# Substitutions in a minibinder against SdhE

The target was the FAD assembly factor SdhE from Elstera.

Target sequence: MTDDLTTRRKRILFQARHRGTKEADLLIGRFVEAHLDGFSVAELDALEAVMAEQDLDLVAWIIGGVTPPEASNTPMLARIIAHHRAA

Starting minibinder sequence: PPPPSEEEKERIRRLILKALDKIPGVSEEKKERVVEALFRMAEDRPSSLRLLGAIAYLVNKGKISAEGFKRIIRLFMEYDKEIELYREVFEQ

The predicted pose of the binder on its target:
């Protein structure tokens, strides 16, 4: 239901902004702020799977230019990488 | 997480300075200014400073390119409203 998704989105936004490192807060938080309202349940599931990765890995993949291993190289991670490449 | 000891801070500083050596055309004075800014930004977040050290280690090992390292530094400096320092060091 809409209320369940609203609560889930609020939790995800809070978690994206409070990862504990400034690097990951910015990379994940900016992407989530820009896209979260439009995400389906499947996209929320995919986003939470990316958010479960370690901050060092996320920074290295998203902005450090490191190719993610196949198991982590998901369409959702690719969207986050693309979000930051125009900067 | 506990605040880093002075010994850990010095190790991270050396890692960052060595990683900055991979970027051509940056004077020693400018490298020191970058390190000071990064530490100032991370003083309230020990996990951010430790992450910077880990990133610098990967740059030193060739896992993250010098260009990747510059992008990470830019991210930090934009966050802390220090983008003019970034331009002065890396774009002049």
């Amino acid at each position: 239901m809409t209320d369940d998704l609203t609560t889930r989105r609020k939790r995800i936004l809070f978690q994206a902004r409070h990862r504990g490192t400034k690097e990951a807060d910015l990379l994940i938080g900016r992407f989530v702020e820009a896209h979260l309202d439009g995400f389906s349940v499947a996209e929320l599931d995919a986003l939470e799977a990316v958010m479960a990765e370690q901050d060092l890995d996320l920074v290295a993949w998203i902005i450090g230019g490191v190719t993610p291993p196949e198991a982590s190289n998901t369409p959702m991670l690719a969207r986050i990488i693309a979000h930051h490449r125009a900067a | 997480p506990p605040p880093p000891s002075e010994e850990e801070k010095e190790r991270i500083r050396r890692l960052i300075l060595k990683a900055l050596d991979k970027i051509p055309g940056v004077s020693e004075e400018k490298k020191e200014r970058v390190v000071e800014a990064l530490f100032r930004m991370a003083e309230d977040r020990p996990s951010s400073l430790r992450l910077l050290g880990a990133i610098a280690y990967l740059v030193n090992k060739g896992k993250i390119s010098a260009e990747g390292f510059k992008r990470i530094i830019r991210l930090f400096m934009e966050y802390d409203k220090e983008i003019e320092l970034y331009r002065e060091v890396f774009e002049q």

All structures and changes in binding described here were predicted by computation, and none was measured.

## 1. S65P

S65P was predicted to bind more tightly than the starting design. In a binder loop, S65 had only grazed target G64, whereas proline rested against target G65, and neighbouring binder I64 gained contact with target V66. Proline restricts the backbone and may have steadied this loop against the glycine-rich target loop. The mutant became the working design.

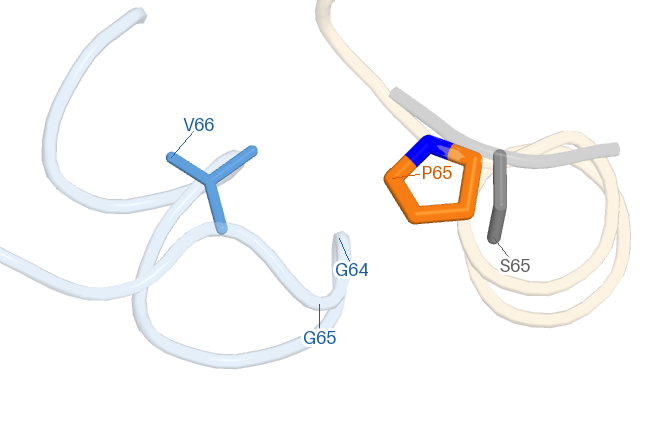
S65P near target G64, G65 and V66, with the old side chain in gray, the new one in orange and target residues in blue. These views use one predicted model apiece and draw its polar contacts as dashes; some don't hold up in repeat predictions, and the text doesn't count them.

## 2. I72V

I72V left predicted affinity essentially unchanged. In binder helix 4, isoleucine had touched target V59 and I63, while the shorter valine reached only I63. The contact with V59 therefore appeared dispensable. The substitution was not kept.

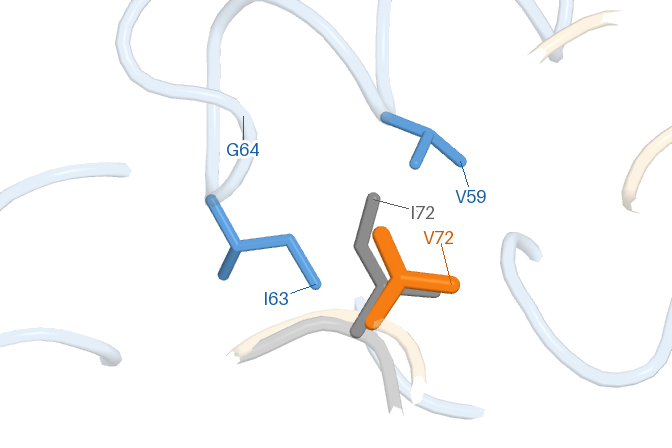
I72V with target V59, I63 and G64.

## 3. S47G+L58Y+I64M

The predicted effect of S47G+L58Y+I64M was neutral. In binder helix 3, G47 skimmed target G20 and T21 as serine had, and Y58 took over leucine's contact with target L56. In the loop, M64 kept target A60, G64 and V66 as partners. The salt bridge to target K22 passed from binder D44 to D80, so interactions were largely preserved or exchanged. The working design was retained.

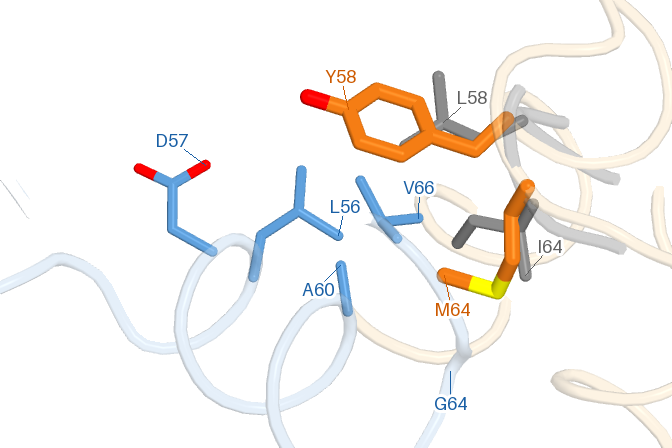
I64M and L58Y with target L56, D57, A60, G64 and V66.

## 4. L51K+F76H+Y79L

L51K+F76H+Y79L was expected to reduce affinity sharply. L51, in binder helix 3, had nestled among target T21, E23, D55 and L56; lysine kept only T21 and D55. In helix 4, H76 hydrogen-bonded to target E23 but lost phenylalanine's contact with target K22, while L79 touched K22 as well as target L26. Binder S48 also lost its hydrogen bond to E23.

Placing a charge where leucine had been enclosed may have been costly, even with acidic residues nearby, but the substitutions were not separated. None was carried forward.

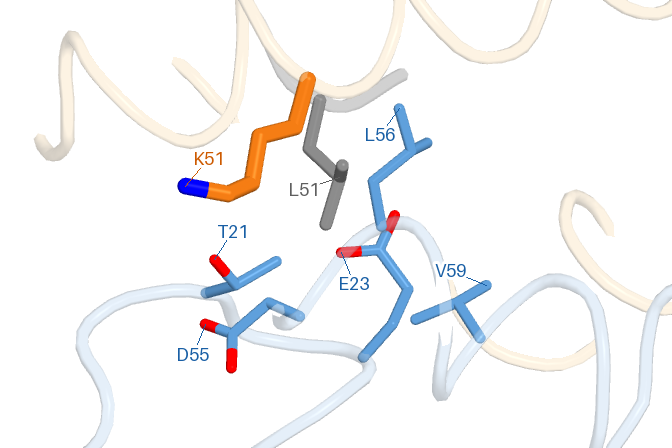
L51K with target T21, E23, D55, L56 and V59.

## 5. S47G+I64M

Predicted affinity for S47G+I64M was about that of the working design. Binder G47 remained at the fringe of target G20 and T21, M64 covered the same target loop and helix residues as isoleucine, and binder D80 again replaced D44 opposite target K22. The resemblance to mutant 3 suggested that L58Y had mattered little there. The pair was not adopted.

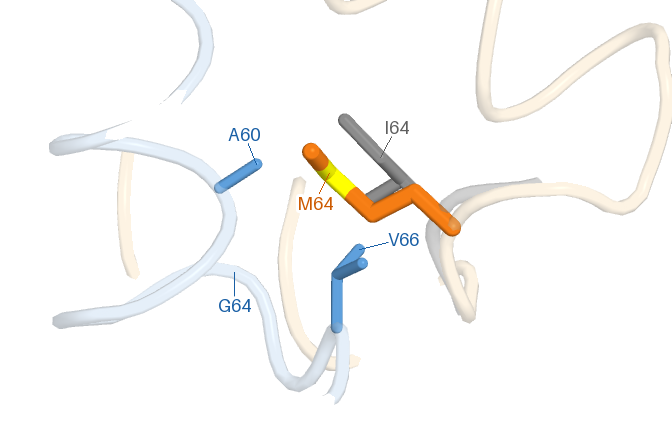
I64M with target A60, G64 and V66.

## 6. I72P+Y79L

I72P+Y79L gave a large predicted loss. Binder I72 had contacted target V59 and I63, and Y79 had contacted target L26, but the mutant could not be placed reliably on the target, leaving its contacts unknown. Proline lacks a backbone amide hydrogen and may have disrupted helix 4. However, Y79L was also present in mutant 4 and could have contributed to both predicted losses. The mutant was discarded.

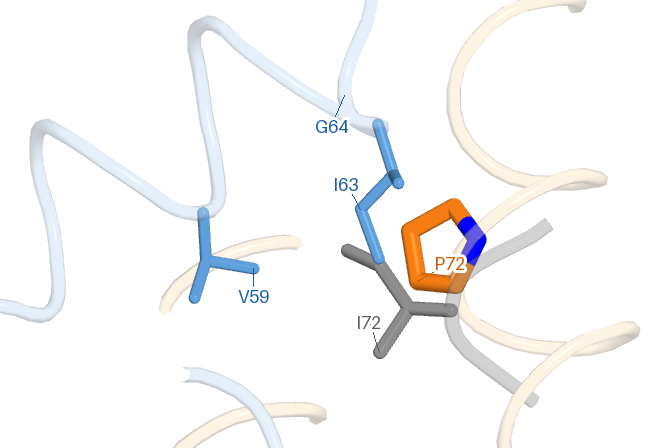
I72P with target V59, I63 and G64.

## 7. F76A+D80S

For F76A+D80S, predicted affinity was higher. In binder helix 4, F76 had lain against target K22 and E23, whereas A76 had no consistent partner on the target; neither did the old or new residue at position 80. Elsewhere, binder M41 came against K22, and R45 and S47 formed hydrogen bonds to the backbone of target G20. Binder L51 lost target D55, and I64 lost target A60.

Removing a bulky ring beside charged residues may have let the binder settle closer to the G20 loop, although neither substitution was tested alone. Both entered the working design.

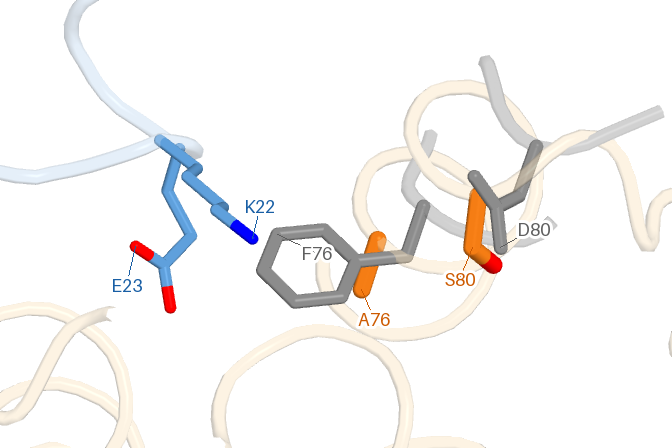
F76A and D80S with target K22 and E23.

## 8. K63M+L75S

K63M+L75S was predicted to bind more weakly. Binder loop position 63 only brushed target V66, whether lysine or methionine. In helix 4, L75 had fitted against target E23, L26, L27 and I63, while serine barely reached the hydrophobic members of that group. Binder R71 also lost its side-chain packing with target I63. A small polar residue probably left this greasy patch poorly covered, though K63M was not excluded as a cause. Neither change was kept.

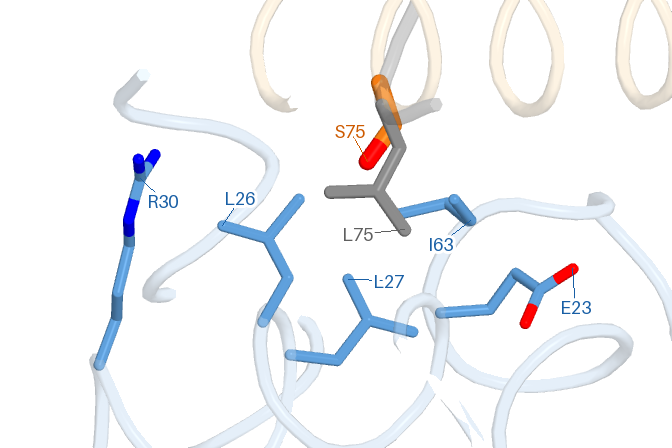
L75S with target E23, L26, L27, R30 and I63.

## 9. A54S

A54S made no appreciable difference to predicted affinity. Alanine and serine at this position in binder helix 3 both touched target L56, suggesting room for a small hydroxyl group but no benefit from it. Alanine was retained.

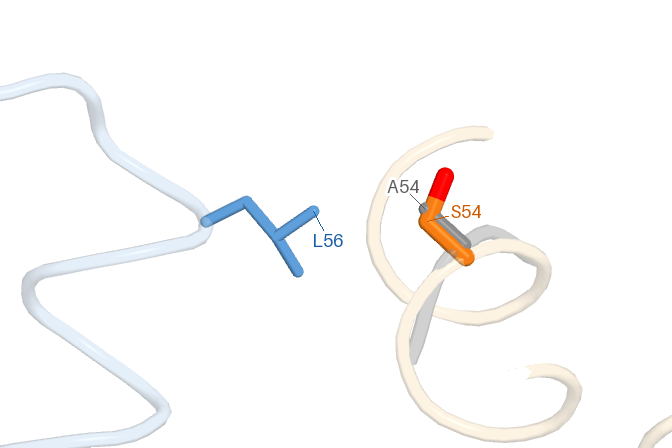
A54S beside target L56.

## 10. S48M+L75K

Predicted affinity was much lower for S48M+L75K. In binder helix 3, S48 had hydrogen-bonded to target E23 and the backbone of target K22; methionine, lacking the hydroxyl, merely lay against target T21 and K22. In helix 4, K75 kept only target I63 among leucine's partners. Binder M41 and D44 also lost their interactions with K22.

The mutant thus disturbed both the polar network and the hydrophobic patch, and either could explain the result. It was not carried forward.

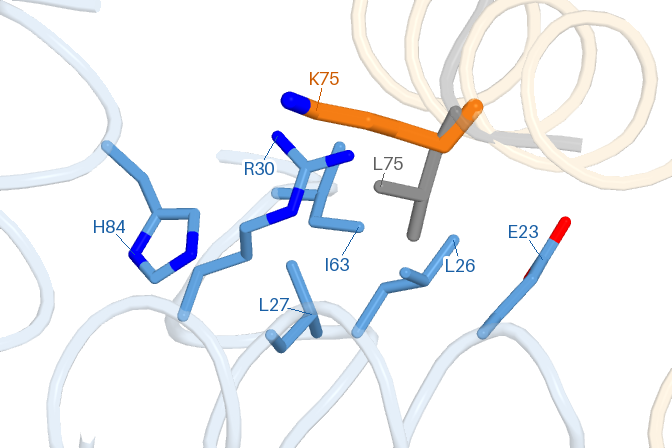
L75K with target E23, L26, L27, R30, I63 and H84.

## 11. A54S+L58Y+I72V

A54S+L58Y+I72V was expected to leave affinity about the same. Binder S54 and Y58 both maintained contact with target L56, and V72 again gave up target V59 while keeping I63. Changes tolerated in earlier mutants were evidently tolerated together. The working design stayed as it was.

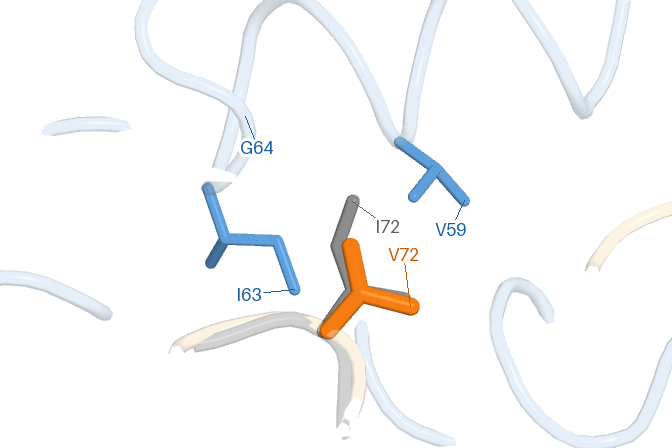
I72V with target V59, I63 and G64.

## 12. M41F+I64M+I72V

M41F+I64M+I72V was expected to enhance affinity. In binder helix 2, F41 preserved methionine's backbone hydrogen bond and side-chain contact with target K22 while extending to target E23 and L26. M64 added target A60 and G64 to its contact with V66. V72 lost target V59, which binder I55 now touched, and a salt bridge between binder E78 and target R30 disappeared.

I64M and I72V had appeared in neutral mutants, making the broader aromatic surface at position 41 a plausible explanation, but M41F was not tested alone. All three substitutions joined the working design.

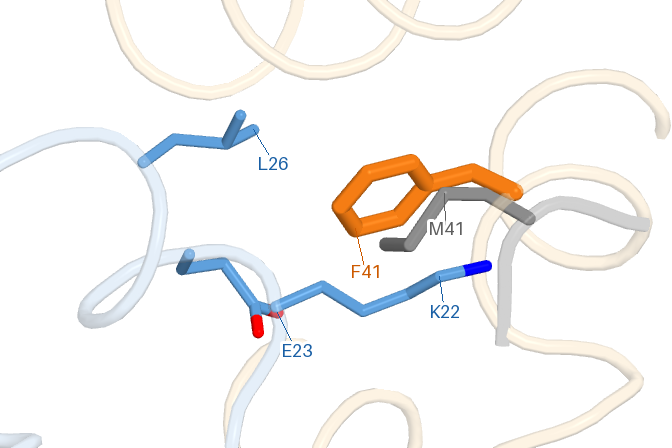
M41F with target K22, E23 and L26.

## 13. R45T+V72L

With R45T+V72L, there was neither a clear predicted gain nor a loss. Binder loop residue R45 had hydrogen-bonded to the target G20 backbone, lain along target K22 and formed a salt bridge with target D25. Threonine only grazed G20 and K22. L72 exchanged target I63 for E23 and V59, and binder I55 gained target L56. Either the arginine's interactions were worth little or the new packing offset their removal. The pair was set aside.

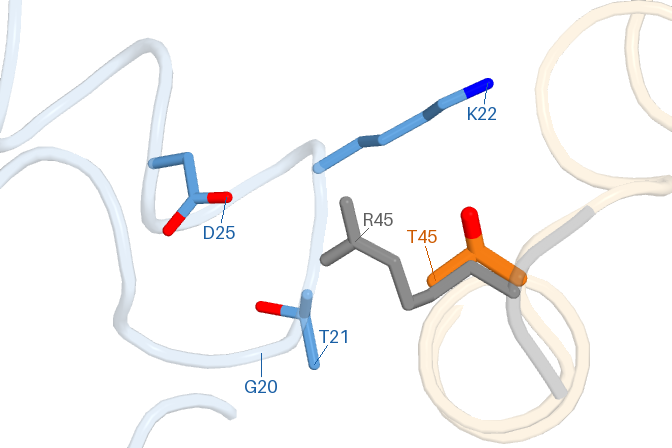
R45T with target G20, T21, K22 and D25.

## 14. R45Y+A54I

R45Y+A54I was predicted to bind about as tightly as the working design. Binder Y45 kept only the contact with target K22, and the larger I54 still touched target L56. The salt bridge from binder D44 to K22 and the hydrogen bond from S47 to target G20 were lost. These polar interactions may have added little because water competes for them. Neither substitution was retained.

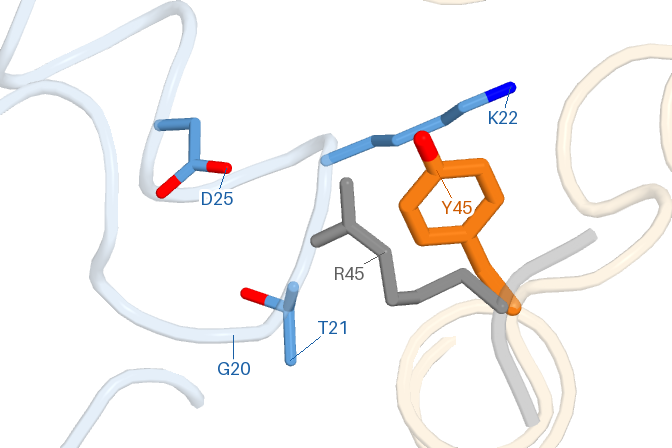
R45Y with target G20, T21, K22 and D25.

## 15. R45E+S47G+L58R

The predicted effect of R45E+S47G+L58R was negligible. Binder E45 touched target G20 and K22 without the salt bridge to D25, and G47 lost serine's hydrogen bond to G20. R58 stayed against target L56 and added a salt bridge with target D57, which may have compensated. Tolerance of a charge reversal again suggested that R45 was not essential. The working design was unchanged.

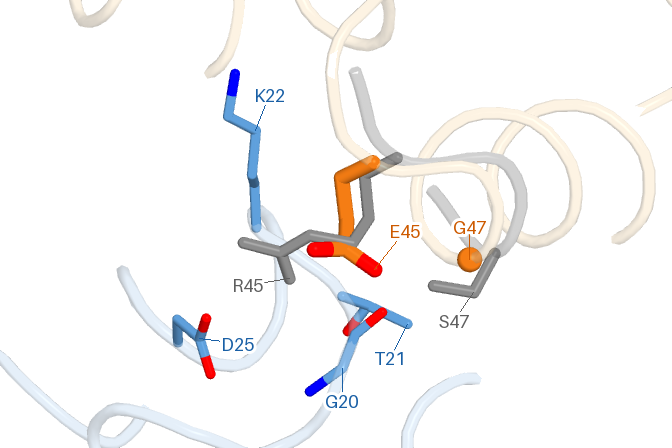
R45E and S47G with target G20, T21, K22 and D25.

## 16. D44E+S48T

D44E+S48T produced no clear shift in predicted affinity. In the binder loop, E44 lost aspartate's salt bridge with target K22. T48 preserved the hydrogen bond to the K22 backbone but not that to target E23, which binder L52 now touched. Comparison with mutant 10 suggested, without proving, that a small hydroxyl-bearing residue suited position 48. The pair was not kept.

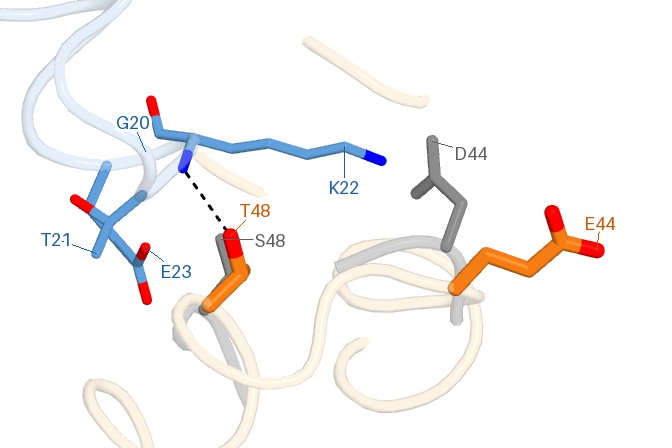
S48T and D44E with target G20, T21, K22 and E23.

## 17. F41W+R45Y

The predicted effect of F41W+R45Y was negative. Binder W41 kept phenylalanine's interactions with target K22 and E23 but no longer touched target L26. Y45 lost arginine's bonds to target G20 and D25, and binder S47 also let go of G20. Since R45Y had been tolerated in mutant 14, a poorer fit of the larger indole ring was a reasonable inference, though F41W was not isolated. The mutant was discarded.

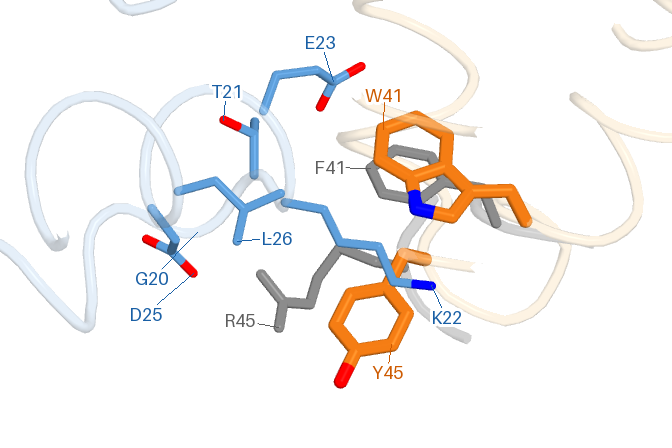
F41W and R45Y with target G20, T21, K22, E23, D25 and L26.

## Final design and target preferences

The best design was mutant 12, which carried M41F+I64M+S65P+I72V+F76A+D80S. It had a confidently modelled interface and was predicted to bind much more tightly than the starting design.

Final sequence: PPPPSEEEKERIRRLILKALDKIPGVSEEKKERVVEALFRFAEDRPSSLRLLGAIAYLVNKGKMPAEGFKRVIRLAMEYSKEIELYREVFEQ

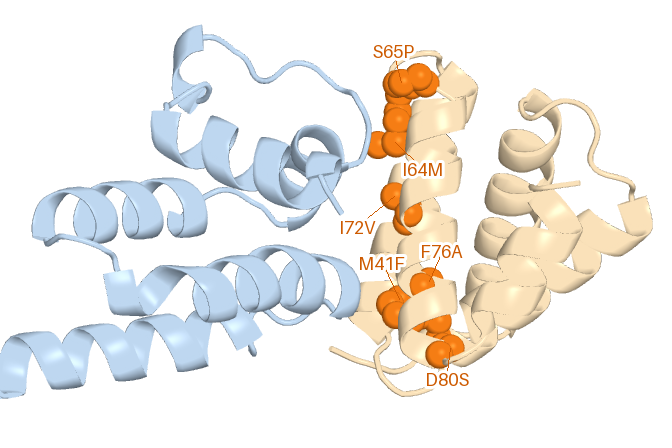
The final complex, with the target in pale blue, the binder in pale orange and side chains that differ from the start as orange spheres.

The predictions favored hydrophobic coverage of the target, with binder L75 against target L26, L27 and I63, binder L51 beside target T21 and L56, and binder F41 and Y79 against target K22 and L26. They also favored serine or threonine at binder position 48, bonded to the K22 backbone, and proline at 65 against target G65. A76 with S80 was preferred to the original phenylalanine and aspartate. Binder position 72 accepted isoleucine, valine or leucine, and 64 accepted isoleucine or methionine. Positions 44, 45, 47, 54 and 58 were permissive, and individual salt bridges appeared dispensable.

The predictions argued against lysine at binder position 51, serine or lysine at 75, methionine at 48, proline at 72, leucine at 79 and tryptophan at 41. Each was seen only alongside other substitutions, so these cautions remained inferences.